The starting design is a 74-residue minibinder, modelled with a loop and two helices lying against its target, a 4'-phosphopantetheinyl transferase domain-containing protein from Bacteroidota.

Target: MGLIYKKKITEDCVIGFWEITENLDEVMSRIKLSDEETEAMKNFSNERRRLQWLCTRALLAEISDSEKKIIYNNNGKPYLLDASNNISISHSDDLVSIILSKNHLVGLDIEKITGKVEKIEARFLSSEERLAVDEKNRINQLYTYWCAKEALYKIFGEKEIAFEGNIKIDPFVYDESGSFTGRVLTSRRSEEYELSYCIIYDYMVVWIIK

Starting binder: MARLKDFEYEVENGELKLRKDGKEITIPMDLDPDQSLMEDFESIDDAVDEDDEEFLQDALDFMKEFFYEEFRGV

A model of the two together, with the target as the first chain:
């Protein structure tokens, strides 16, 4: 119930995972929200979204040494108000994850593995990337590609990039965990990133520390 | 009231309503900066009749563009 996993990836970087098993009252009893945060949560119409939002704050409280407040820039990218760490946030179904780093940029994406990714693969993969997918591990690797492009988008932090055109994943041999290279290419700059991945329960997890 | 990718759409009371060529679907949508585009695609897939492949593909294209405009600042 709650925090299921916390790991220091490096001395500078921690990742945490929270499984949502609670109702709203249970999570509310474990955290302290500002009046602004309480009002923000109440503006969501969907209780699932409220739970995801609340559990994100509960997880942050568990993996940081002091109270932290999340703010968002105009592009929806999260930051900590006190600027103590770089942060990336992801939630899917009943799982929430946060990665923090004092000195490195971070990107994180998690997705429940359901198989529905196949219906959209042409919307995020180029023809070359689709040819590189291992047919034996097709669904899991498609989720790895999806999570990779989301994590790259998040860590790159600039608007107006397309998954299939601007974000490229180098071919890699899929295993249940590992690392691979991805690139973000725009007219102004080009960046290369090493991505790491694993599976937790039935969720694909991809993160970047730069 | 608004238009994107040949759809009329609105977001109200935690719902996104989409209309094109006399067809309409509604999916859950709270505007949350941490929202997952994959979950939004799944909602579209669940809301569209499997026999209507063209409308499904159009709605998925809408959802990708809407997500980038609303949550990624395209």

The binder's loop runs past target Phe44, Asn46, Arg49, Tyr72 and His91. Its first helix sets Leu37, Met38 and Phe41 against a hydrophobic patch around target Trp146, with acidic side chains facing target Lys116 and Lys119. Its second helix extends from target Arg123 to Tyr153 and Phe163.

All structures and outcomes here are computed, and none has been confirmed by experiment. Substitutions are always in the binder. Each mutant is made from and compared with the reference, the best design so far, which is initially the starting design.

What does p.Glu39Arg with p.Leu60Val do to predicted affinity? It lowers it sharply. In the reference, Glu39 in the first helix hydrogen-bonds to the backbone of target Asp93, and Leu60 in the second rests against target Ile120 and Arg123. The mutant cannot be placed reliably on the target, so either the charge reversal or the shorter hydrophobic side chain could be responsible.

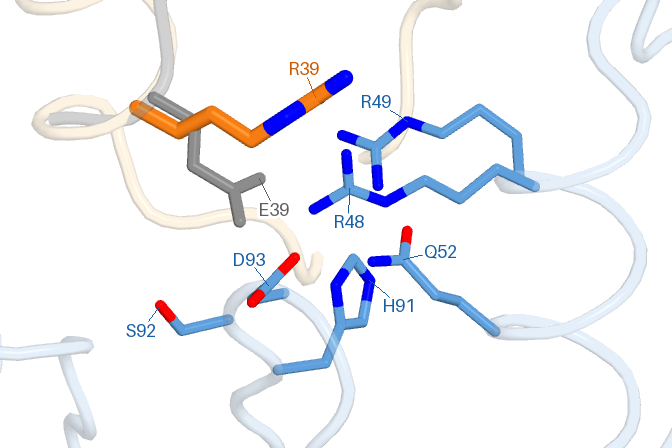
Position 39 (p.Glu39Arg) near target His91, Ser92 and Asp93, with the old side chain gray, the new one orange and target residues blue. Only one of the repeated predictions is pictured each time, with dashes for its possible hydrogen bonds; the text goes by what most predictions agree on, which may be fewer bonds.

Would a mutant with p.Asp30Glu, p.Phe41Val and p.Glu42Asp be a stronger or a weaker candidate? Weaker, the prediction suggests. In the loop, Glu30 keeps aspartate's hold on the backbone of target Ser45 and Asn46 and also reaches target Arg49. In the first helix, however, Val41 touches target Ile120 but no longer Trp146, and Asp42 loses the hydrogen bond to target Thr114. These two shortened side chains are the likelier causes.

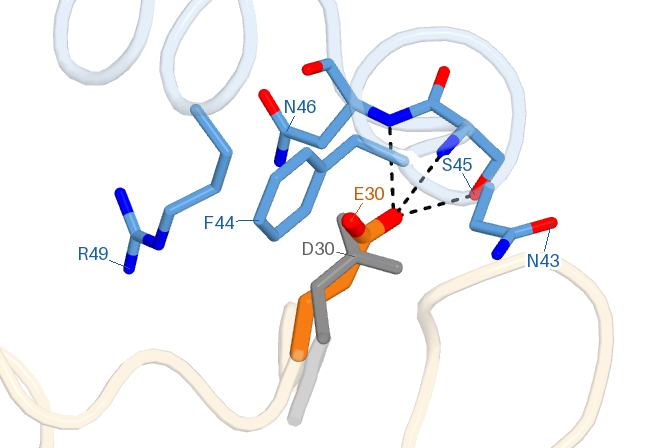
The p.Asp30Glu substitution beside target Phe44, Ser45, Asn46 and Arg49.

Keep or toss p.Pro33Val, p.Met38Tyr and p.Phe71Asn? Toss them, as predicted binding is much worse. Pro33 lay against target Tyr72 and Gly76, whereas valine only grazes Arg49 and Gly76. The binder shifts, and Tyr38 meets target Phe163 instead of methionine's pocket of Glu111, Val117, Ile120, Tyr143 and Trp146. Asn71, replacing a phenylalanine that made little contact, hydrogen-bonds to target Lys159. Losing proline's rigidity may unsettle the loop, though no substitution is tested alone.

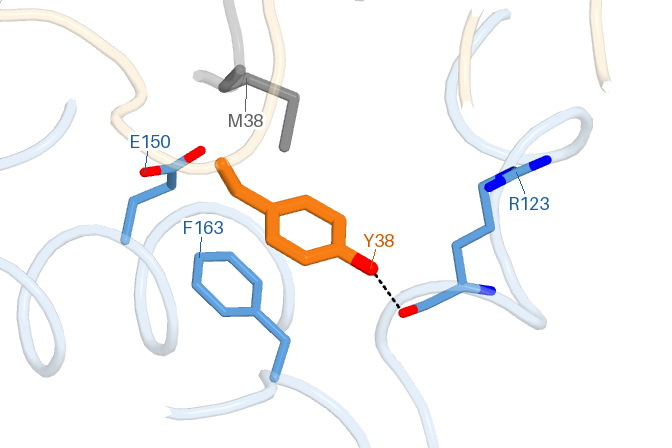
The p.Met38Tyr substitution with target Arg123, Glu150 and Phe163, the old binder laid onto the new pose.

Does p.Met38Tyr with p.Arg72Ile reduce predicted affinity? No, it leaves it about as it is, and the reference stays. The binder shifts again, but now Tyr38 fills methionine's pocket and hydrogen-bonds to target Tyr143 and the Val117 backbone. Ile72, in the second helix, gives up arginine's salt bridge to target Glu150 and its contacts with Tyr153. Gains and losses may cancel, and tyrosine's bulk alone seems unlikely to explain the previous result.

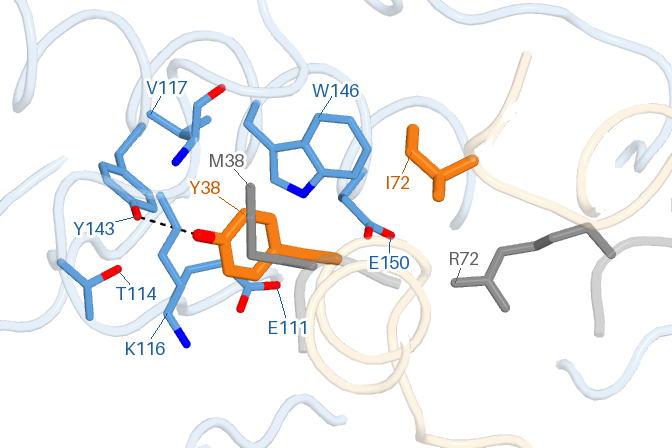
The p.Met38Tyr and p.Arg72Ile mutant, with target Val117, Tyr143, Trp146 and Glu150.

Would you expect p.Pro33Ile with p.Leu60Tyr to destabilise the complex? Yes, it is predicted to be greatly destabilised. No trustworthy pose emerges to show what replaces proline's contact with target Tyr72 and Gly76, or leucine's with Ile120 and Arg123. Both positions have now changed twice in mutants that fare very poorly, hinting that their shapes matter, but always alongside other changes.

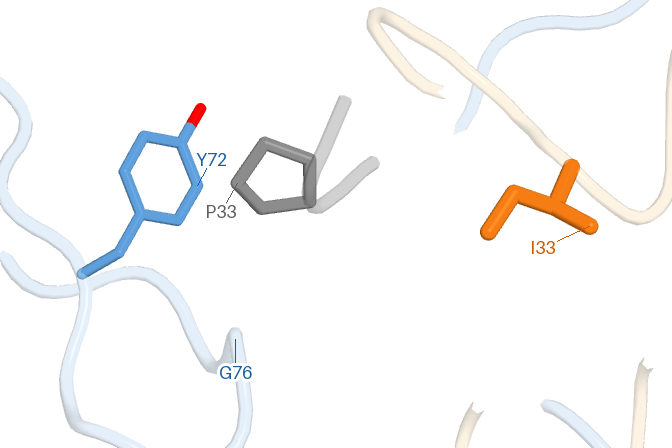
The p.Pro33Ile substitution beside target Tyr72 and Gly76, the mutant laid onto the earlier design's pose.

How do p.Glu39Asp, p.Glu42Gln and p.Arg72Ser affect predicted affinity? They lower it. Asp39 loses the bond to the target's Asp93 backbone and sits near target Glu111, where like charges may repel. Gln42 still touches target Lys116 but lacks both the negative charge and the bond to Thr114. Ser72 trades target Glu150 and Tyr153 for Lys159. Since losing Arg72 was tolerated alongside Tyr38, the two glutamates may matter more.

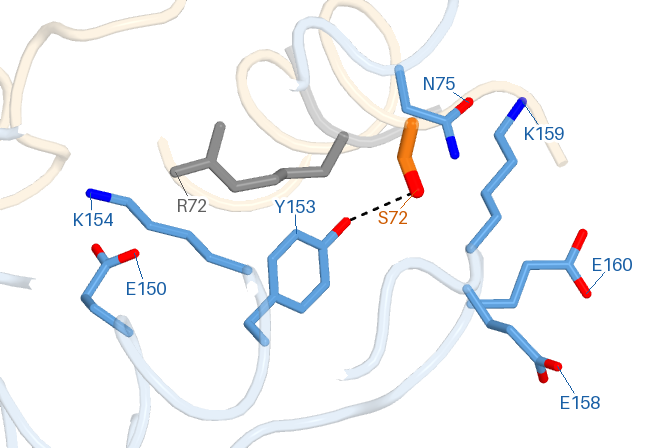
The p.Arg72Ser substitution among target Glu150, Tyr153 and Lys159.

Is a mutant with p.Glu42Lys and p.Asp45Asn a stronger or a weaker candidate? Far weaker, by prediction. Glu42 bonded to target Thr114 and lay against Lys116, while Asp45, a turn further along the helix, formed a salt bridge with target Lys119. Both replacements make only glancing contact. Removing two negative charges and adding a positive one probably suits this lysine-rich surface badly.

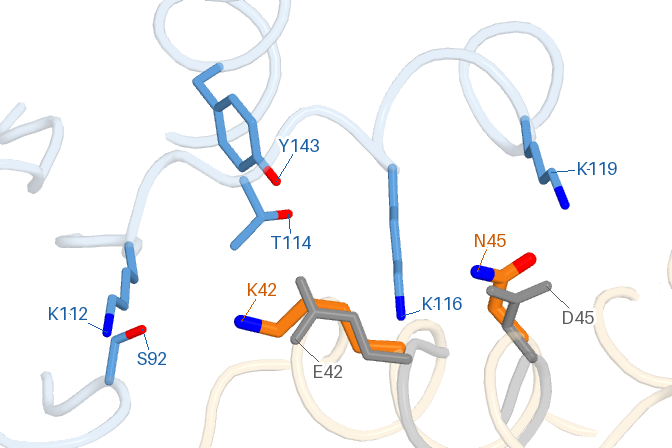
The p.Glu42Lys and p.Asp45Asn substitutions facing target Thr114, Lys116 and Lys119.

Are p.Asp61Gln and p.Lys64Asn worth keeping? No, modelled binding worsens. In the second helix, Gln61 reduces a salt bridge with target Arg123 to a neutral hydrogen bond. Asn64 makes no lasting contact, whereas lysine reached both the target's Arg123 backbone and Glu164. The loss of two complementary charge pairs is a plausible explanation.

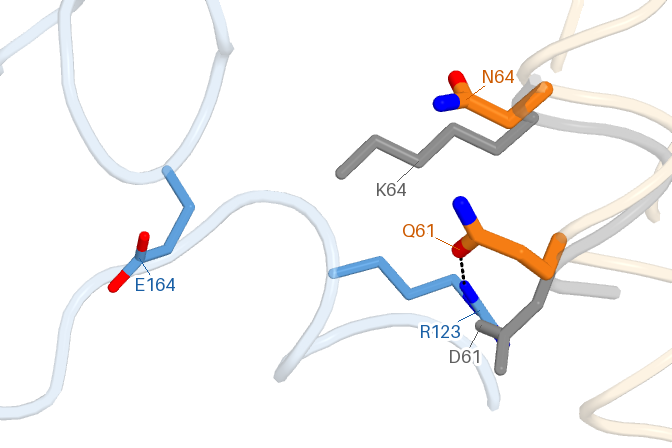
The p.Asp61Gln and p.Lys64Asn substitutions near target Arg123 and Glu164.

Do p.Asp30Glu, p.Asp34Glu and p.Tyr68Asn reduce predicted affinity? No, they raise it, and this mutant becomes the reference. In the loop, Glu34 retains aspartate's hydrogen bond to target Tyr72 and adds salt bridges to target Arg49 and Arg57. Glu30 again reaches target Arg49, with which binder Asp32 now forms a salt bridge. In the second helix, Asn68 abandons tyrosine's packing against target Tyr153 and Phe163, although binder Arg72 picks up Phe163. Longer acids may fit this basic region better, but the credit belongs to the three substitutions together.

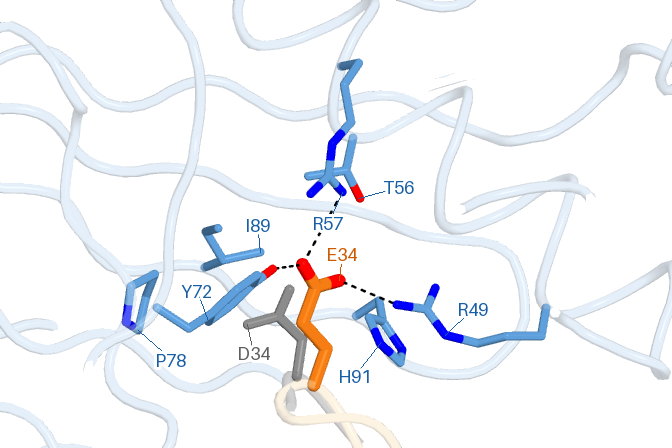
The p.Asp34Glu substitution among target Arg49, Arg57, Tyr72 and His91.

Would you expect p.Glu39Gln, p.Asp45Phe and p.Asp61Asn to destabilise the complex? Yes, it is likely destabilised. Gln39 bonds to the backbone of target His91 instead of Asp93. Phe45 spreads over target Lys116, Lys119 and Ile120 but cannot form a salt bridge, and Asn61 lets go of target Arg123. Binder Glu30 also loses its bonds to the target backbone. The added hydrophobic contact apparently fails to make up for three missing acids.

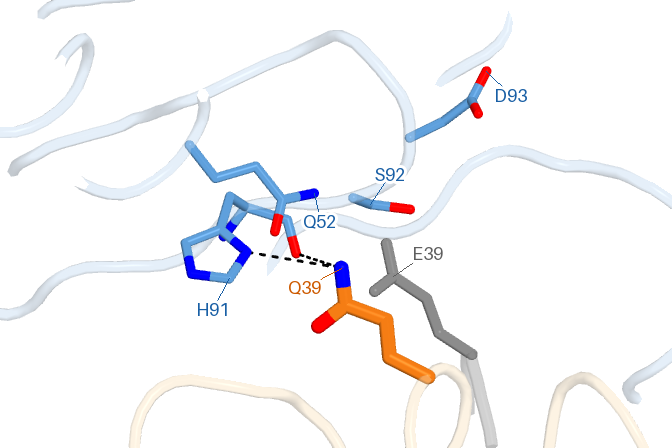
The p.Glu39Gln substitution near target His91, Ser92 and Asp93.

What does p.Met29Phe with p.Gln57Glu do to predicted affinity? It raises it, making this mutant the new reference. Position 29, in the loop, has no persistent target contact with either side chain. In the second helix, Glu57 turns glutamine's hydrogen bond to target Arg123 into a salt bridge, and binder Phe41 and Lys64 now also lean on that arginine. The new charge pair is the more evident explanation, though Phe29 could contribute indirectly.

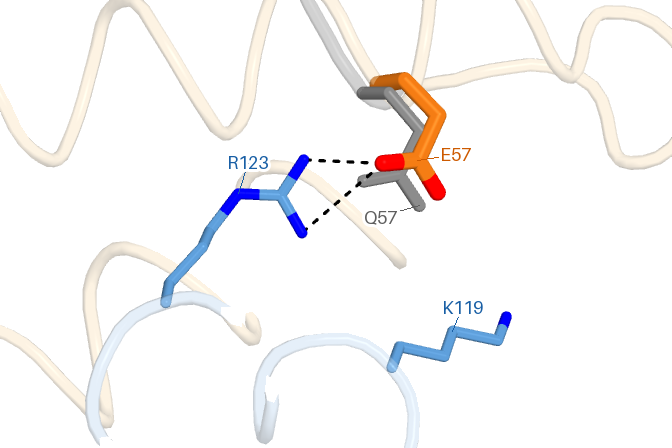
The p.Gln57Glu substitution beside target Lys119 and Arg123.

Would p.Ser36Thr with p.Lys64Asn make a stronger or a weaker candidate? The model suggests a weaker one. Loop position 36 merely brushes the target, at Glu111 before and His91 after. Asn64 still touches target Arg123 but loses the bond to its backbone and the salt bridge to Glu164. Binder Glu39 and Glu42 lose their hydrogen bonds too. Both mutants carrying Asn64 fare worse, suggesting that lysine's reach and charge are useful.

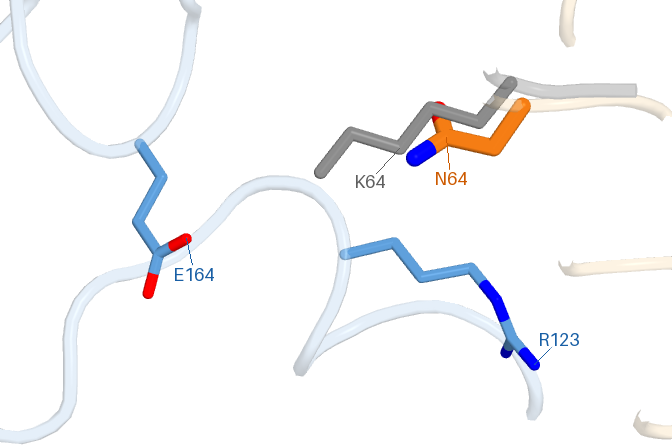
The p.Lys64Asn substitution with target Arg123 and Glu164.

Should p.Phe41Val and p.Ile44Val be kept or tossed? Tossed, since predicted binding worsens. The Phe41 ring spans target Ile120, Arg123 and Trp146, whereas valine reaches only Ile120, which binder Leu60 now stops touching. Position 44 in the same helix has no regular target contact either way. An underfilled hydrophobic patch is the simplest reading, though Val44 might also affect the binder's own packing.

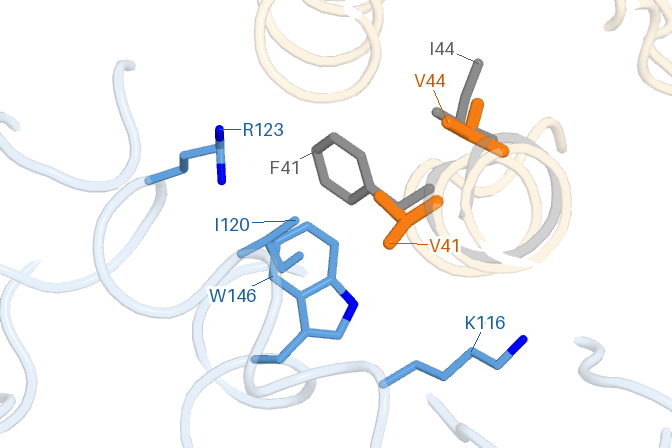
The p.Phe41Val and p.Ile44Val mutant, with target Ile120, Arg123 and Trp146.

Do p.Ser36Thr, p.Asp40Val and p.Glu42Asp reduce predicted affinity? Yes, severely. Thr36 again just grazes target His91, and position 40 in the first helix has no stable target contact as aspartate or valine. Asp42 stays against target Lys116 but misses Thr114, suggesting that charge without length is insufficient. Binder Phe41 also slips off target Arg123. These modest contact changes do not fully explain so large a drop.

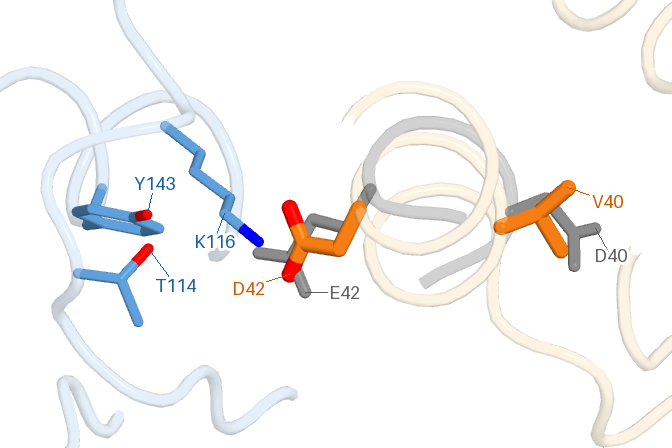
The p.Glu42Asp and p.Asp40Val mutant, with target Thr114, Lys116 and Tyr143.

Would you expect p.Asp32Glu with p.Phe41Val to destabilise the complex? Yes, it is predicted to be less stable. In the loop, Glu32 keeps contact with target Phe44 but loses the salt bridge to Arg49, which pairs with binder Glu39 and Asp40 instead. Lengthening a loop acid therefore need not add contacts. Val41 once more leaves target Trp146 and Arg123, and is the likelier culprit given its earlier showings.

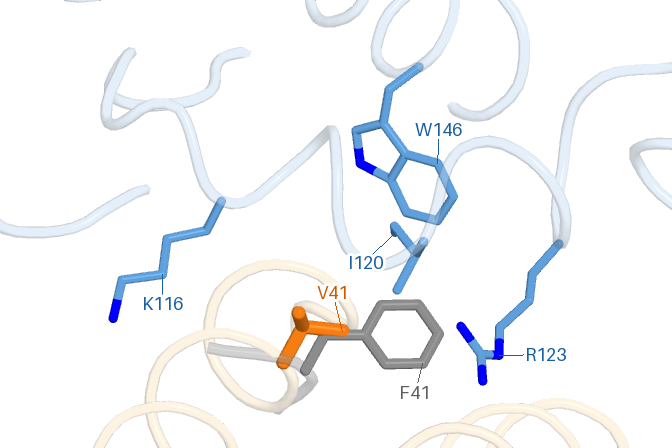
The p.Phe41Val substitution against target Ile120, Arg123 and Trp146.

What do p.Gln35Thr, p.Phe41Val and p.Glu42Asp do to predicted affinity? They lower it greatly. Loop position 35 has no consistent target contact before or after. Val41 again retains only target Ile120, and Asp42 loses target Thr114. Binder Glu39 also releases the target's Asp93 backbone, and binder Lys64 no longer packs against target Arg123. Shortening two neighbours probably loosens the first helix, though a role for Thr35 cannot be excluded.

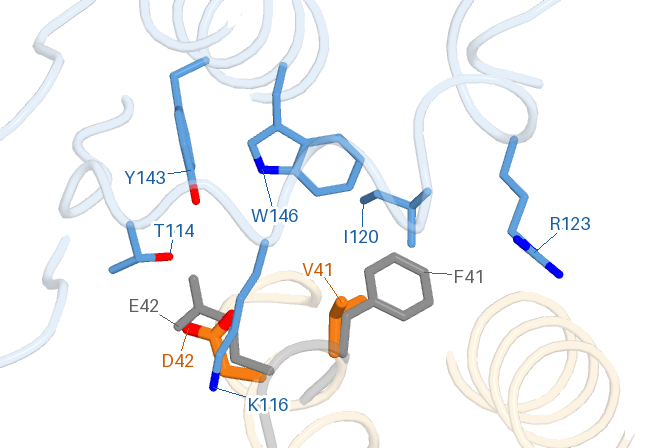
The p.Phe41Val and p.Glu42Asp substitutions with target Thr114, Lys116, Ile120 and Trp146.

The best design overall carries p.Met29Phe, p.Asp30Glu, p.Asp34Glu, p.Gln57Glu and p.Tyr68Asn. It is predicted to bind far better than the starting design, with a confidently modelled interface.

Best binder: MARLKDFEYEVENGELKLRKDGKEITIPFELDPEQSLMEDFESIDDAVDEDDEEFLEDALDFMKEFFNEEFRGV

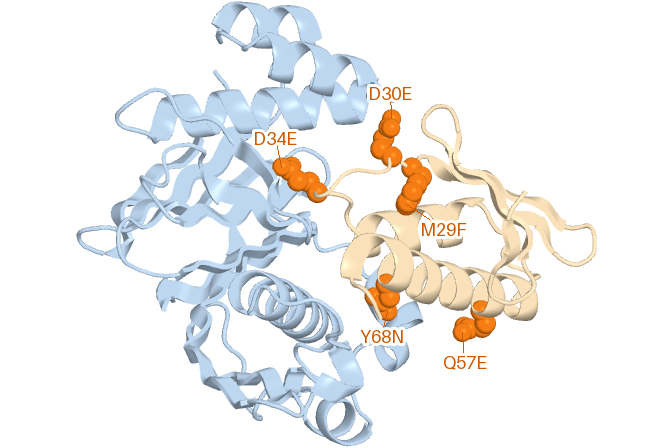
The whole final complex, with the target pale blue, the binder pale orange and side chains that differ from the start as orange spheres.

For this target, the predictions favor a hydrophobic centre flanked by acids of suitable length. Binder Leu37, Met38 and Phe41 cover target Trp146, while Phe41 and Leu60 meet target Ile120 and Arg123. Position 41 appears to need a large side chain such as phenylalanine, and position 38 can accommodate tyrosine in at least one setting.

In the binder's loop, the predictions favor Glu30 and Asp32 by target Phe44 and Arg49, and Pro33 and Glu34 against target Tyr72. Glu34 also bonds to target His91, though its salt bridges do not persist in the final model. Along the helices, they favor Glu39 at the target's Asp93 backbone, Glu42 at Thr114, Asp45 and Asp46 facing the target's lysines, and Glu57 and Asp61 around Arg123. Binder Lys64 and Arg72 supply positive partners for target Glu164 and Glu150, while an aromatic ring at binder position 68 seems dispensable.

The predictions disfavor valine at 41, shortening Glu39 or Glu42, neutralising or reversing the charges at 39, 42, 45, 61 and 64, and replacing Pro33 or Leu60. Because every mutant combines substitutions, each of these preferences is an inference from the pattern across mutants.